Q: The target is a phage tail assembly protein from Pseudomonadota, or possibly one domain of it: MNQTHSQQIIAGHITVQLRQATTFNGVLRDSLTLRAPLVRDIRNAQRLTSDETEREMQLFASLAEVSVAELEGMAWRDYRRLQEAYFRLAADDDTGAGPTAPIAATAG
The starting binder is a nanobody: QVQLVESGGGSVQAGGSLRLSCAASGYTSRIYGMGWFRQAPGKEREGVAALNRIFGTTYYADSVKGRFTVSLDNAKNTVYLQMNSLKPEDTALYYCAARGFATNDALDESLYDYWGQGTQVTVSA

Co-folded model of the target and the binder:
């Protein structure tokens, strides 16, 4: 099972395996789970700050139910996996809106 | 790897409009933001417009505010640049670019890791 590409969305959540175990909520963990974002989650992060890097961390902290300080303690490669997992979780069409695929540029 | 393909360039008279498109493919889950940059002959490349995929925040160079609109179709991994009220000064090679992390300097080209080949926009007086 491939760590970076074997994570699945289960009941609106995605679990990211960490290469470097990190302490969250007082517990050393080798994984972190994100819930799917709601519009409220996006709006809350936008209200907290105009700083784009802080917005992202606030959003991810909320979705994983951890603190920003704890996310700052992650290995960078694990944080990048968290970013990738977010887009897989957020970029879906399970509402029946049809397929999503990269489209070569159409007439401009 | 991420591939970016621009289209929609061409020639137009001053006051006209063009819409550029940039389709992203490959490992697009790495793309946090996308932007448009341009390089006129004899000038340095400059940021034109950019956006972030999570929050939809847009950034514009002062020279294009009110005339250009950047937008994104996340489902298609495609960013657009609607260019209205074009001026001869807008003549340039326009590049699509993508970055894999958050930044407050979204028009800074040094923060972009993936680049398209460019599409020419020519605005005649």
């Amino acid at each position: 099972m491939n760590q970076t590409h074997s994570q699945q969305i289960i009941a609106g959540h995605i679990t990211v395996q960490l290469r470097q175990a990190t302490t969250f909520n007082g517990v050393l963990r080798d994984s972190l789970t994100l819930r799917a974002p709601l519009v409220r989650d996006i709006r809350n992060a936008q209200r907290l700050t105009s700083d784009e890097t802080e917005r992202e961390m606030q959003l991810f902290a909320s979705l994983a139910e951890v603190s920003v300080a704890e996310l700052e303690g992650m290995a960078w490669r694990d944080y990048r996996r968290l970013q990738e997992a977010y887009f897989r979780l957020a970029a879906d069409d399970d509402t029946g809106a049809g397929p999503t695929a990269p489209i070569a540029a159409t007439a401009g | 790897q991420v591939q970016l393909v621009e289209s929609g360039g061409g020639s137009v008279q001053a006051g006209g409009s063009l819409r550029l498109s940039c389709a992203a493919s490959g490992y697009t889950s790495r793309i946090y933001g996308m932007g448009w940059f341009r390089q006129a002959p004899g000038k340095e490349r400059e940021g034109v417009a950019a956006l972030n995929r999570i929050f939809g925040t847009t950034y514009y160079a002062d020279s294009v505010k009110g005339r250009f609109t950047v937008s994104l179709d996340n489902a298609k991994n495609t960013v657009y640049l609607q260019m209205n009220s074009l001026k001869p000064e807008d003549t340039a090679l326009y590049y699509c670019a993508a970055r894999g992390f958050a930044t407050n300097d979204a028009l800074d080209e040094s923060l972009y890791d993936y680049w398209g080949q460019g599409t020419q926009v020519t605005v005649s007086a």
How does it sit, numbering each chain sequentially?

A: All structures and binding changes here are computed predictions, not laboratory measurements. The nanobody meets a mostly helical surface. In CDR2, I54 rests against target F60, Y86 and F87, while F55 lies among target I42, A45, Q46, R55, E56 and L59. Binder R30 in CDR1 and R99 in CDR3 form salt bridges with target E84 and E52, respectively.

Q: What do N52R, R99H and F101M do?

A: Predicted affinity is lower, so the start remains the incumbent, the best design so far. Binder N52 and R99 both engage target E52, while binder F101 only grazes target Q83. Histidine, mostly neutral, may forfeit the salt bridge, but the variant has no reliable pose to confirm that.

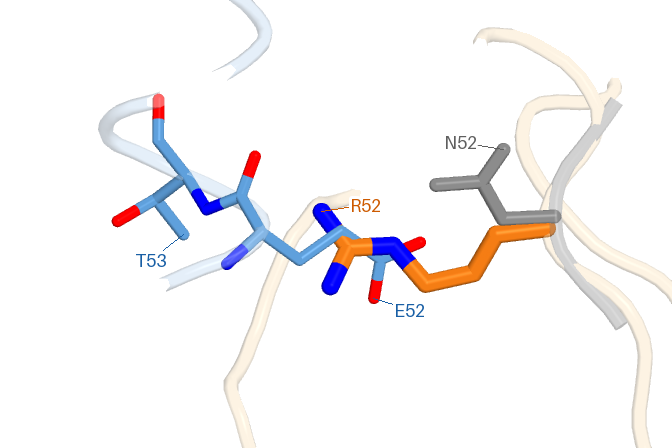
N52R is laid onto the incumbent's pose near target E52 and T53, with the old side chain gray, the new one orange and target residues blue. The close-ups each come from a single predicted structure, whose polar contacts are dashed; a bond that most other predictions lack is treated as absent in the text.

Q: What about Y27F, R30T and I31L in CDR1?

A: They are expected to hurt. Binder Y27 and I31 make little contact, whereas R30 pairs with target E84. The new placement is uncertain, but losing that charge is a plausible cost.

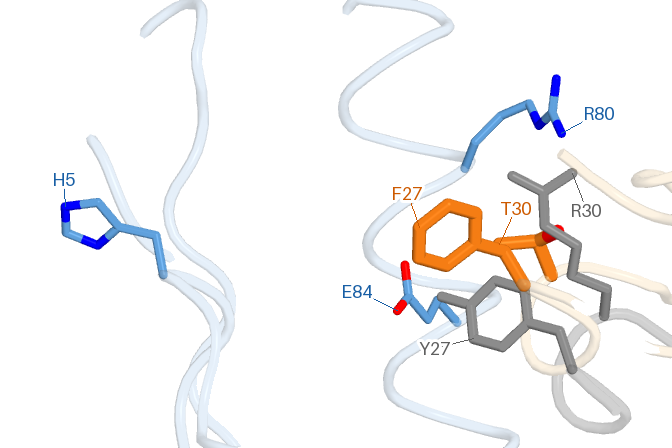
R30T and Y27F are shown with target H5, R80 and E84.

Q: And N52R, I54F and A102Y?

A: The modelled interface deteriorates sharply. All three enlarge side chains already touching the target: N52 at target E52, I54 at the aromatic patch, and A102 at target E52 and T53. Crowding is possible, though no dependable pose emerges.

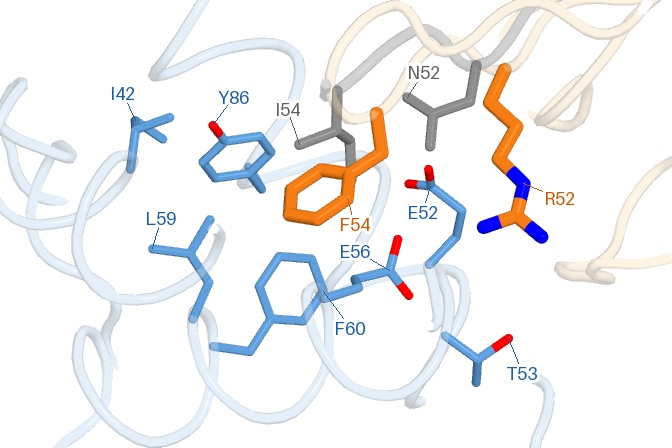
I54F and N52R appear with target E52, F60 and Y86.

Q: How do Y32F, T57I and G100K fare, one in each CDR?

A: They underperform in silico, leaving the pose unresolved. Isoleucine lacks the hydroxyl that suits binder T57 to hydrogen bonding with target R55. Binder Y32, against target E56 and F87, also loses a hydroxyl, and lysine could bring a like charge near target R80.

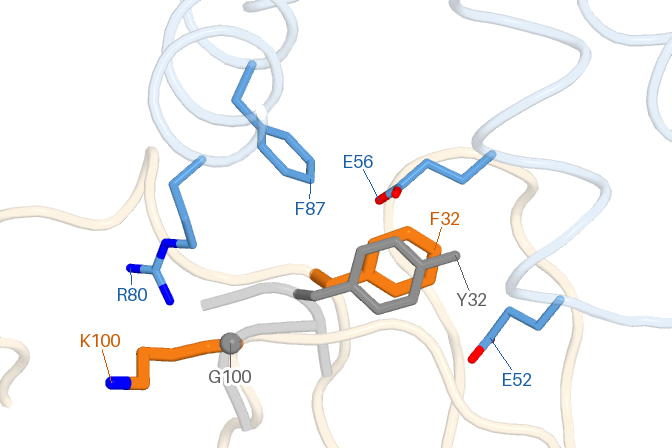
Y32F and G100K are shown with target E56, R80 and F87.

Q: What happens with S29L, F55V and Y59F?

A: This round is expected to reduce affinity. Binder S29 makes little contact, but valine probably cannot fill the space F55 occupies, and Y59F removes the hydroxyl that bonds to target E52. The new contacts are uncertain.

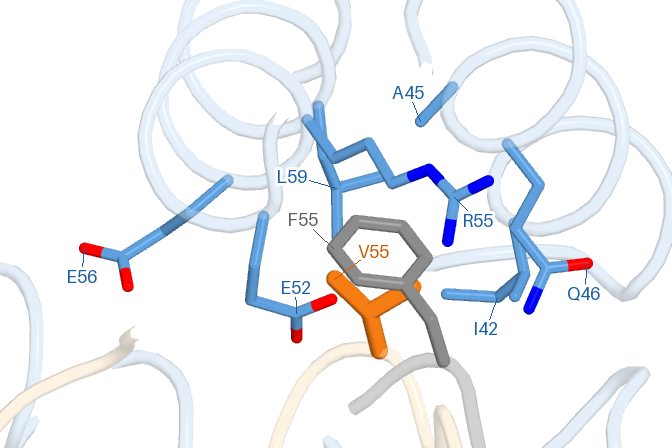
F55V is shown among target I42, A45, Q46 and L59.

Q: And S29L with I31V and N52E?

A: Predicted affinity is higher, and all three edits carry forward. The pose shifts, and binder L29 packs against target F87 and R88, while V31, like isoleucine, only brushes target F87. Binder E52 trades a hydrogen bond to target E52 for a salt bridge with target R55. The added packing and charge pairing may outweigh having two glutamates close together.

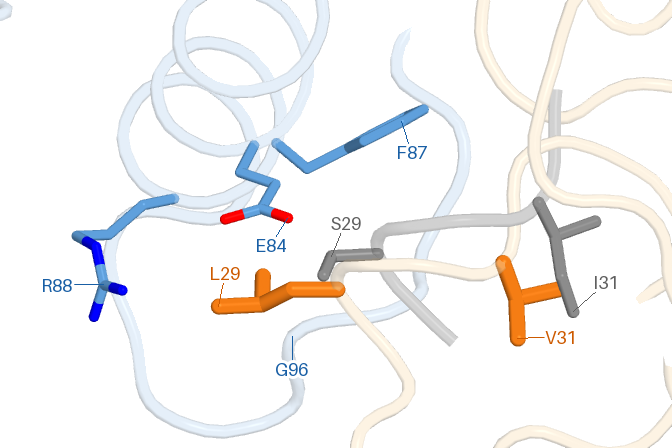
S29L and I31V appear with target E84, F87 and R88.

Q: What do Y27W, L29G and F55L do from there?

A: They are expected to hurt badly. Binder Y27 now hydrogen bonds to target E84, which tryptophan may not reproduce. Glycine deletes the L29 side chain, and leucine offers less surface than F55. Without a trustworthy pose, these remain suspected causes.

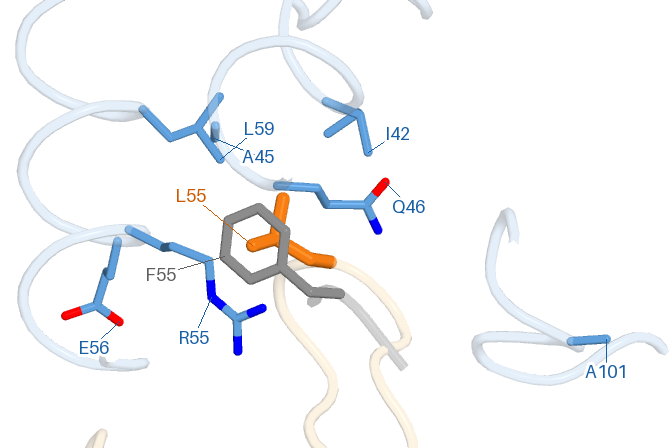
F55L is shown with target I42, A45, Q46 and L59.

Q: How about R30N, E52Y and F55W?

A: Predicted affinity is much lower, with no settled pose. The binder gives up the charges that pair with target E84 and R55, and tryptophan may be too bulky for the F55 site.

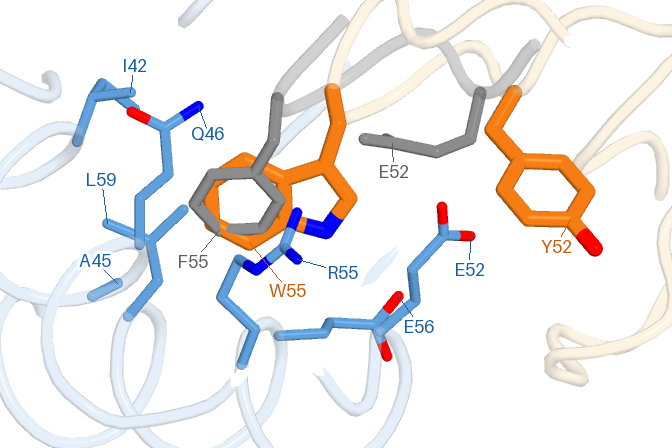
F55W and E52Y appear with target I42, E52, R55 and L59.

Q: What comes of Y32W, T57S and R99L?

A: The modelled interface improves, making this the incumbent. In a shifted pose, binder W32 lies against target E52, giving up tyrosine's contacts with target E56, Q83 and F87. Binder S57 keeps the hydrogen bond to target R55, while L99 loses the salt bridge and makes no steady contact.

Elsewhere, binder I54 gains packing against target E56, as do binder Y59 and N104 against target E52. That glutamate loses its packing with binder E52 and a backbone hydrogen bond with binder T103. This mixed exchange does not clearly explain the gain.

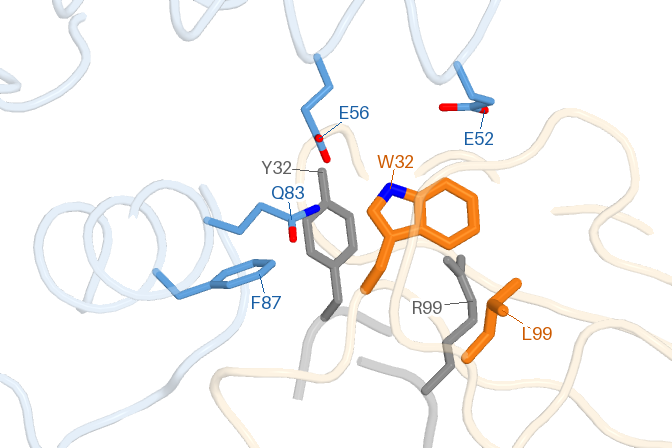
Y32W and R99L are shown with target E52, E56, Q83 and F87.

Q: And T28F, I54G and F55P?

A: They underperform severely in silico. Binder T28 is peripheral, but I54 and F55 supply the main hydrophobic contacts. Glycine and proline remove much of that surface and could reshape CDR2, although the variant cannot be placed reliably.

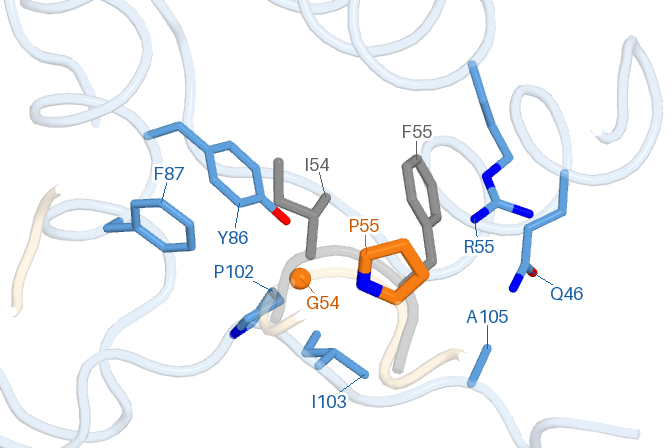
F55P and I54G are laid onto the incumbent's pose near target Q46, R55, Y86 and F87.

Q: What about R30K, Y59V and G100T?

A: Together they are expected to enhance affinity, and they are kept. The pose shifts again. Where glycine only grazed target Q83, binder T100 makes backbone hydrogen bonds with target R80 and Q83, and also hydrogen bonds to R80 separately. Binder K30 still packs against target E84 without the salt bridge, gains a backbone hydrogen bond with target Q83, and no longer puts positive charge beside target R80.

These gains may offset binder V59 and A102 losing contact with target E52, though no edit can be credited alone.

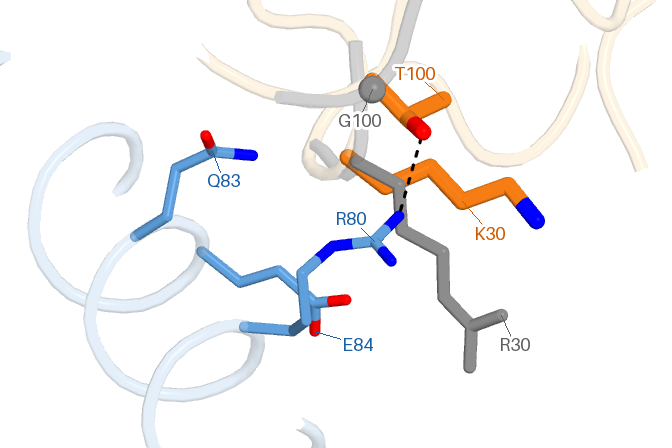
R30K and G100T appear with target R80, Q83 and E84.

Q: How do W32Y, T100E and A102Y fare?

A: The modelled interface deteriorates greatly, and the pose is uncertain. The edits may disturb binder W32's packing against target E52 and binder T100's bonds to target R80 and Q83. Tyrosine could also crowd target T53, where alanine fits.

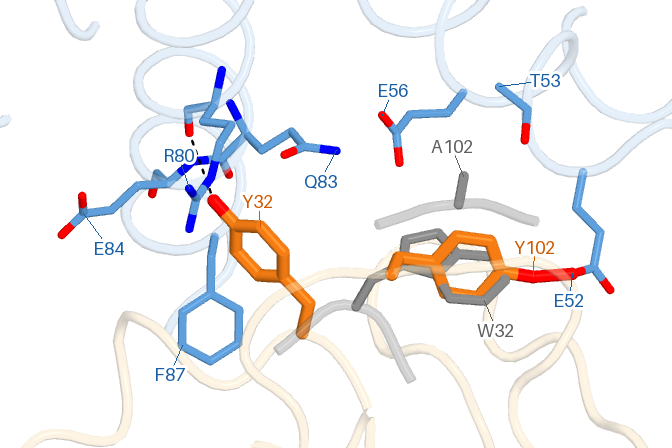
W32Y and A102Y are shown with target E52, T53 and E56.

Q: And R53L, I54L and G56D, all in CDR2?

A: Predicted affinity is far lower. Binder R53 and I54 both lean on target F87, and leucine may fit differently. Binder G56 has no steady contact, but its flexibility could matter to the loop. No firm pose separates these possibilities.

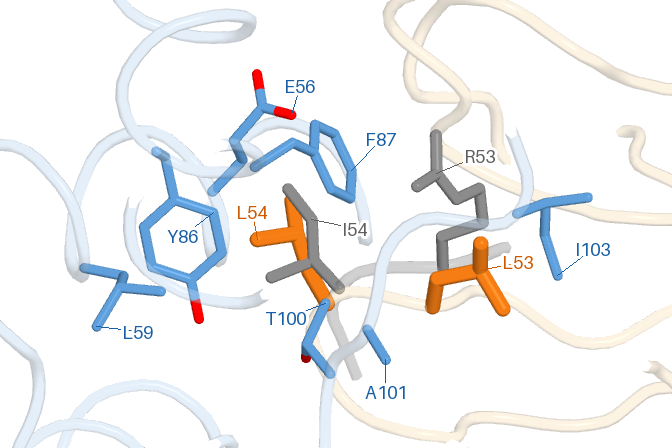
I54L and R53L appear with target E56, Y86 and F87.

Q: What do L29Q, F101Y and A102L do?

A: They are expected to reduce affinity substantially. In the incumbent, L29 meets target F87 and R88, F101 meets target W76, and A102 meets target T53. Added polarity at the first two and bulk at the third may suit these contacts poorly, though the new arrangement is unclear.

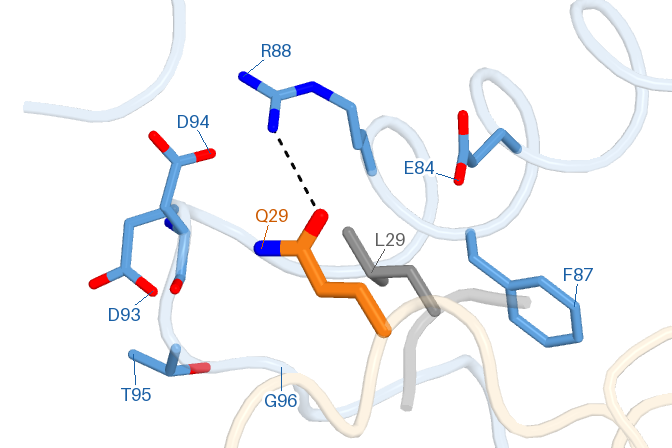
L29Q is shown with target E84, F87 and R88.

Q: What happens with Y27R, W32F and S57K?

A: This round underperforms by a wide margin in silico. Binder R27 loses tyrosine's hydrogen bond and packing with target E84, and F32 leaves target E52, only skimming target E56 and F87. Binder K57 swaps the bond to target R55 for packing and a salt bridge with target E52, while binder T100 loses its backbone bond with target Q83. The new charge pair apparently cannot cover the losses.

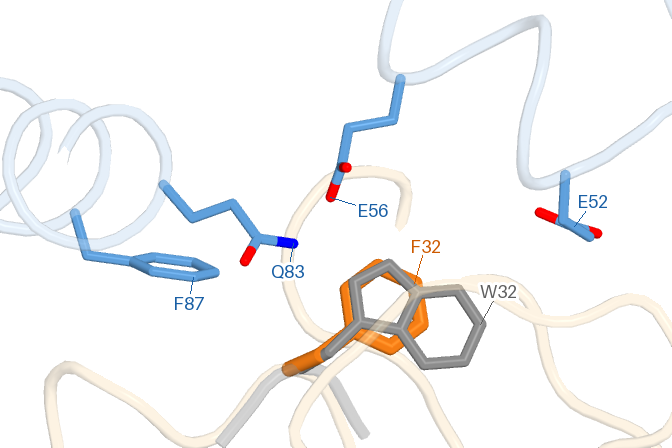
W32F appears with target E52, E56, Q83 and F87.

Q: How about K30D, I54R and T103K?

A: They are expected to hurt considerably, with no convincing pose. Binder T103 makes little contact, but aspartate at binder 30 could repel target E84, and I54R would push a charge into the target's aromatic patch.

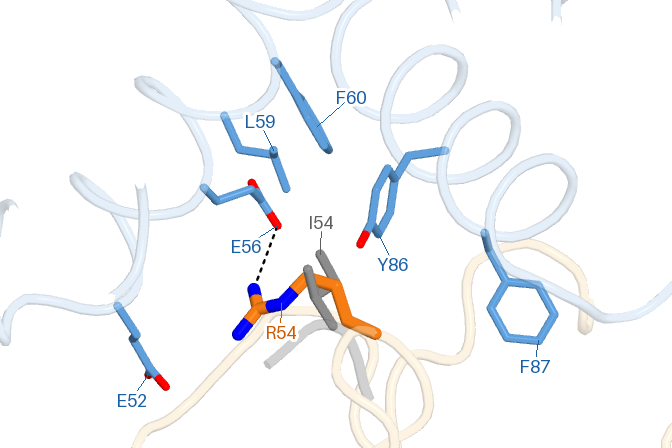
I54R is shown with target F60, Y86 and F87.

Q: And K30T, F55L and T103S?

A: Predicted affinity is much lower. Threonine may not preserve binder K30's contacts with target Q83 and E84, and leucine may underfill the F55 site. Binder T103 only brushes target E52 and T53. The variant's own contacts are unresolved.

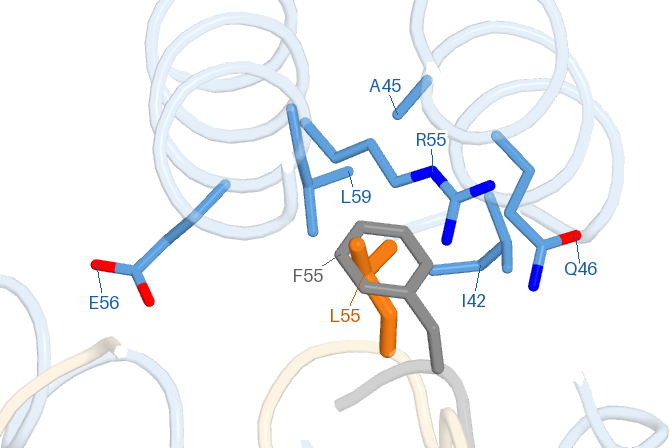
F55L appears with target I42, A45, Q46 and L59.

Q: Which design comes out best?

A: The incumbent, carrying S29L, R30K, I31V, Y32W, N52E, T57S, Y59V, R99L and G100T. It far outperforms the start in silico, with a confidently predicted interface.
Its sequence is: QVQLVESGGGSVQAGGSLRLSCAASGYTLKVWGMGWFRQAPGKEREGVAALERIFGSTVYADSVKGRFTVSLDNAKNTVYLQMNSLKPEDTALYYCAALTFATNDALDESLYDYWGQGTQVTVSA

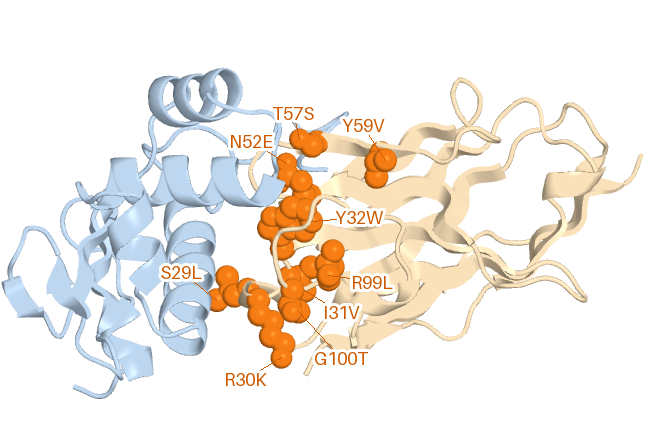
The final complex shows the target in pale blue and the binder in pale orange, with changed side chains as orange spheres.

Q: What does this target want from a binder?

A: The predictions favor a hydrophobic CDR2 core, with binder I54 against target F60, Y86 and F87, and binder F55 against target I42, A45 and L59. Around it, they favor leucine at binder 29 on target F87 and R88, aromatics at 27, 32 and 101 on target E84, E52 and W76, respectively, and a small residue at 102.

The favored polar partners are binder E52 and S57 for target R55, binder K30 and T100 for the target's R80, Q83 and E84 stretch, and binder N104 for target D51 and E52.

The predictions disfavor replacing binder I54 or F55, enlarging A102, or putting a short neutral or acidic residue at 30. Every round combines edits, so these preferences are inferences rather than isolated effects.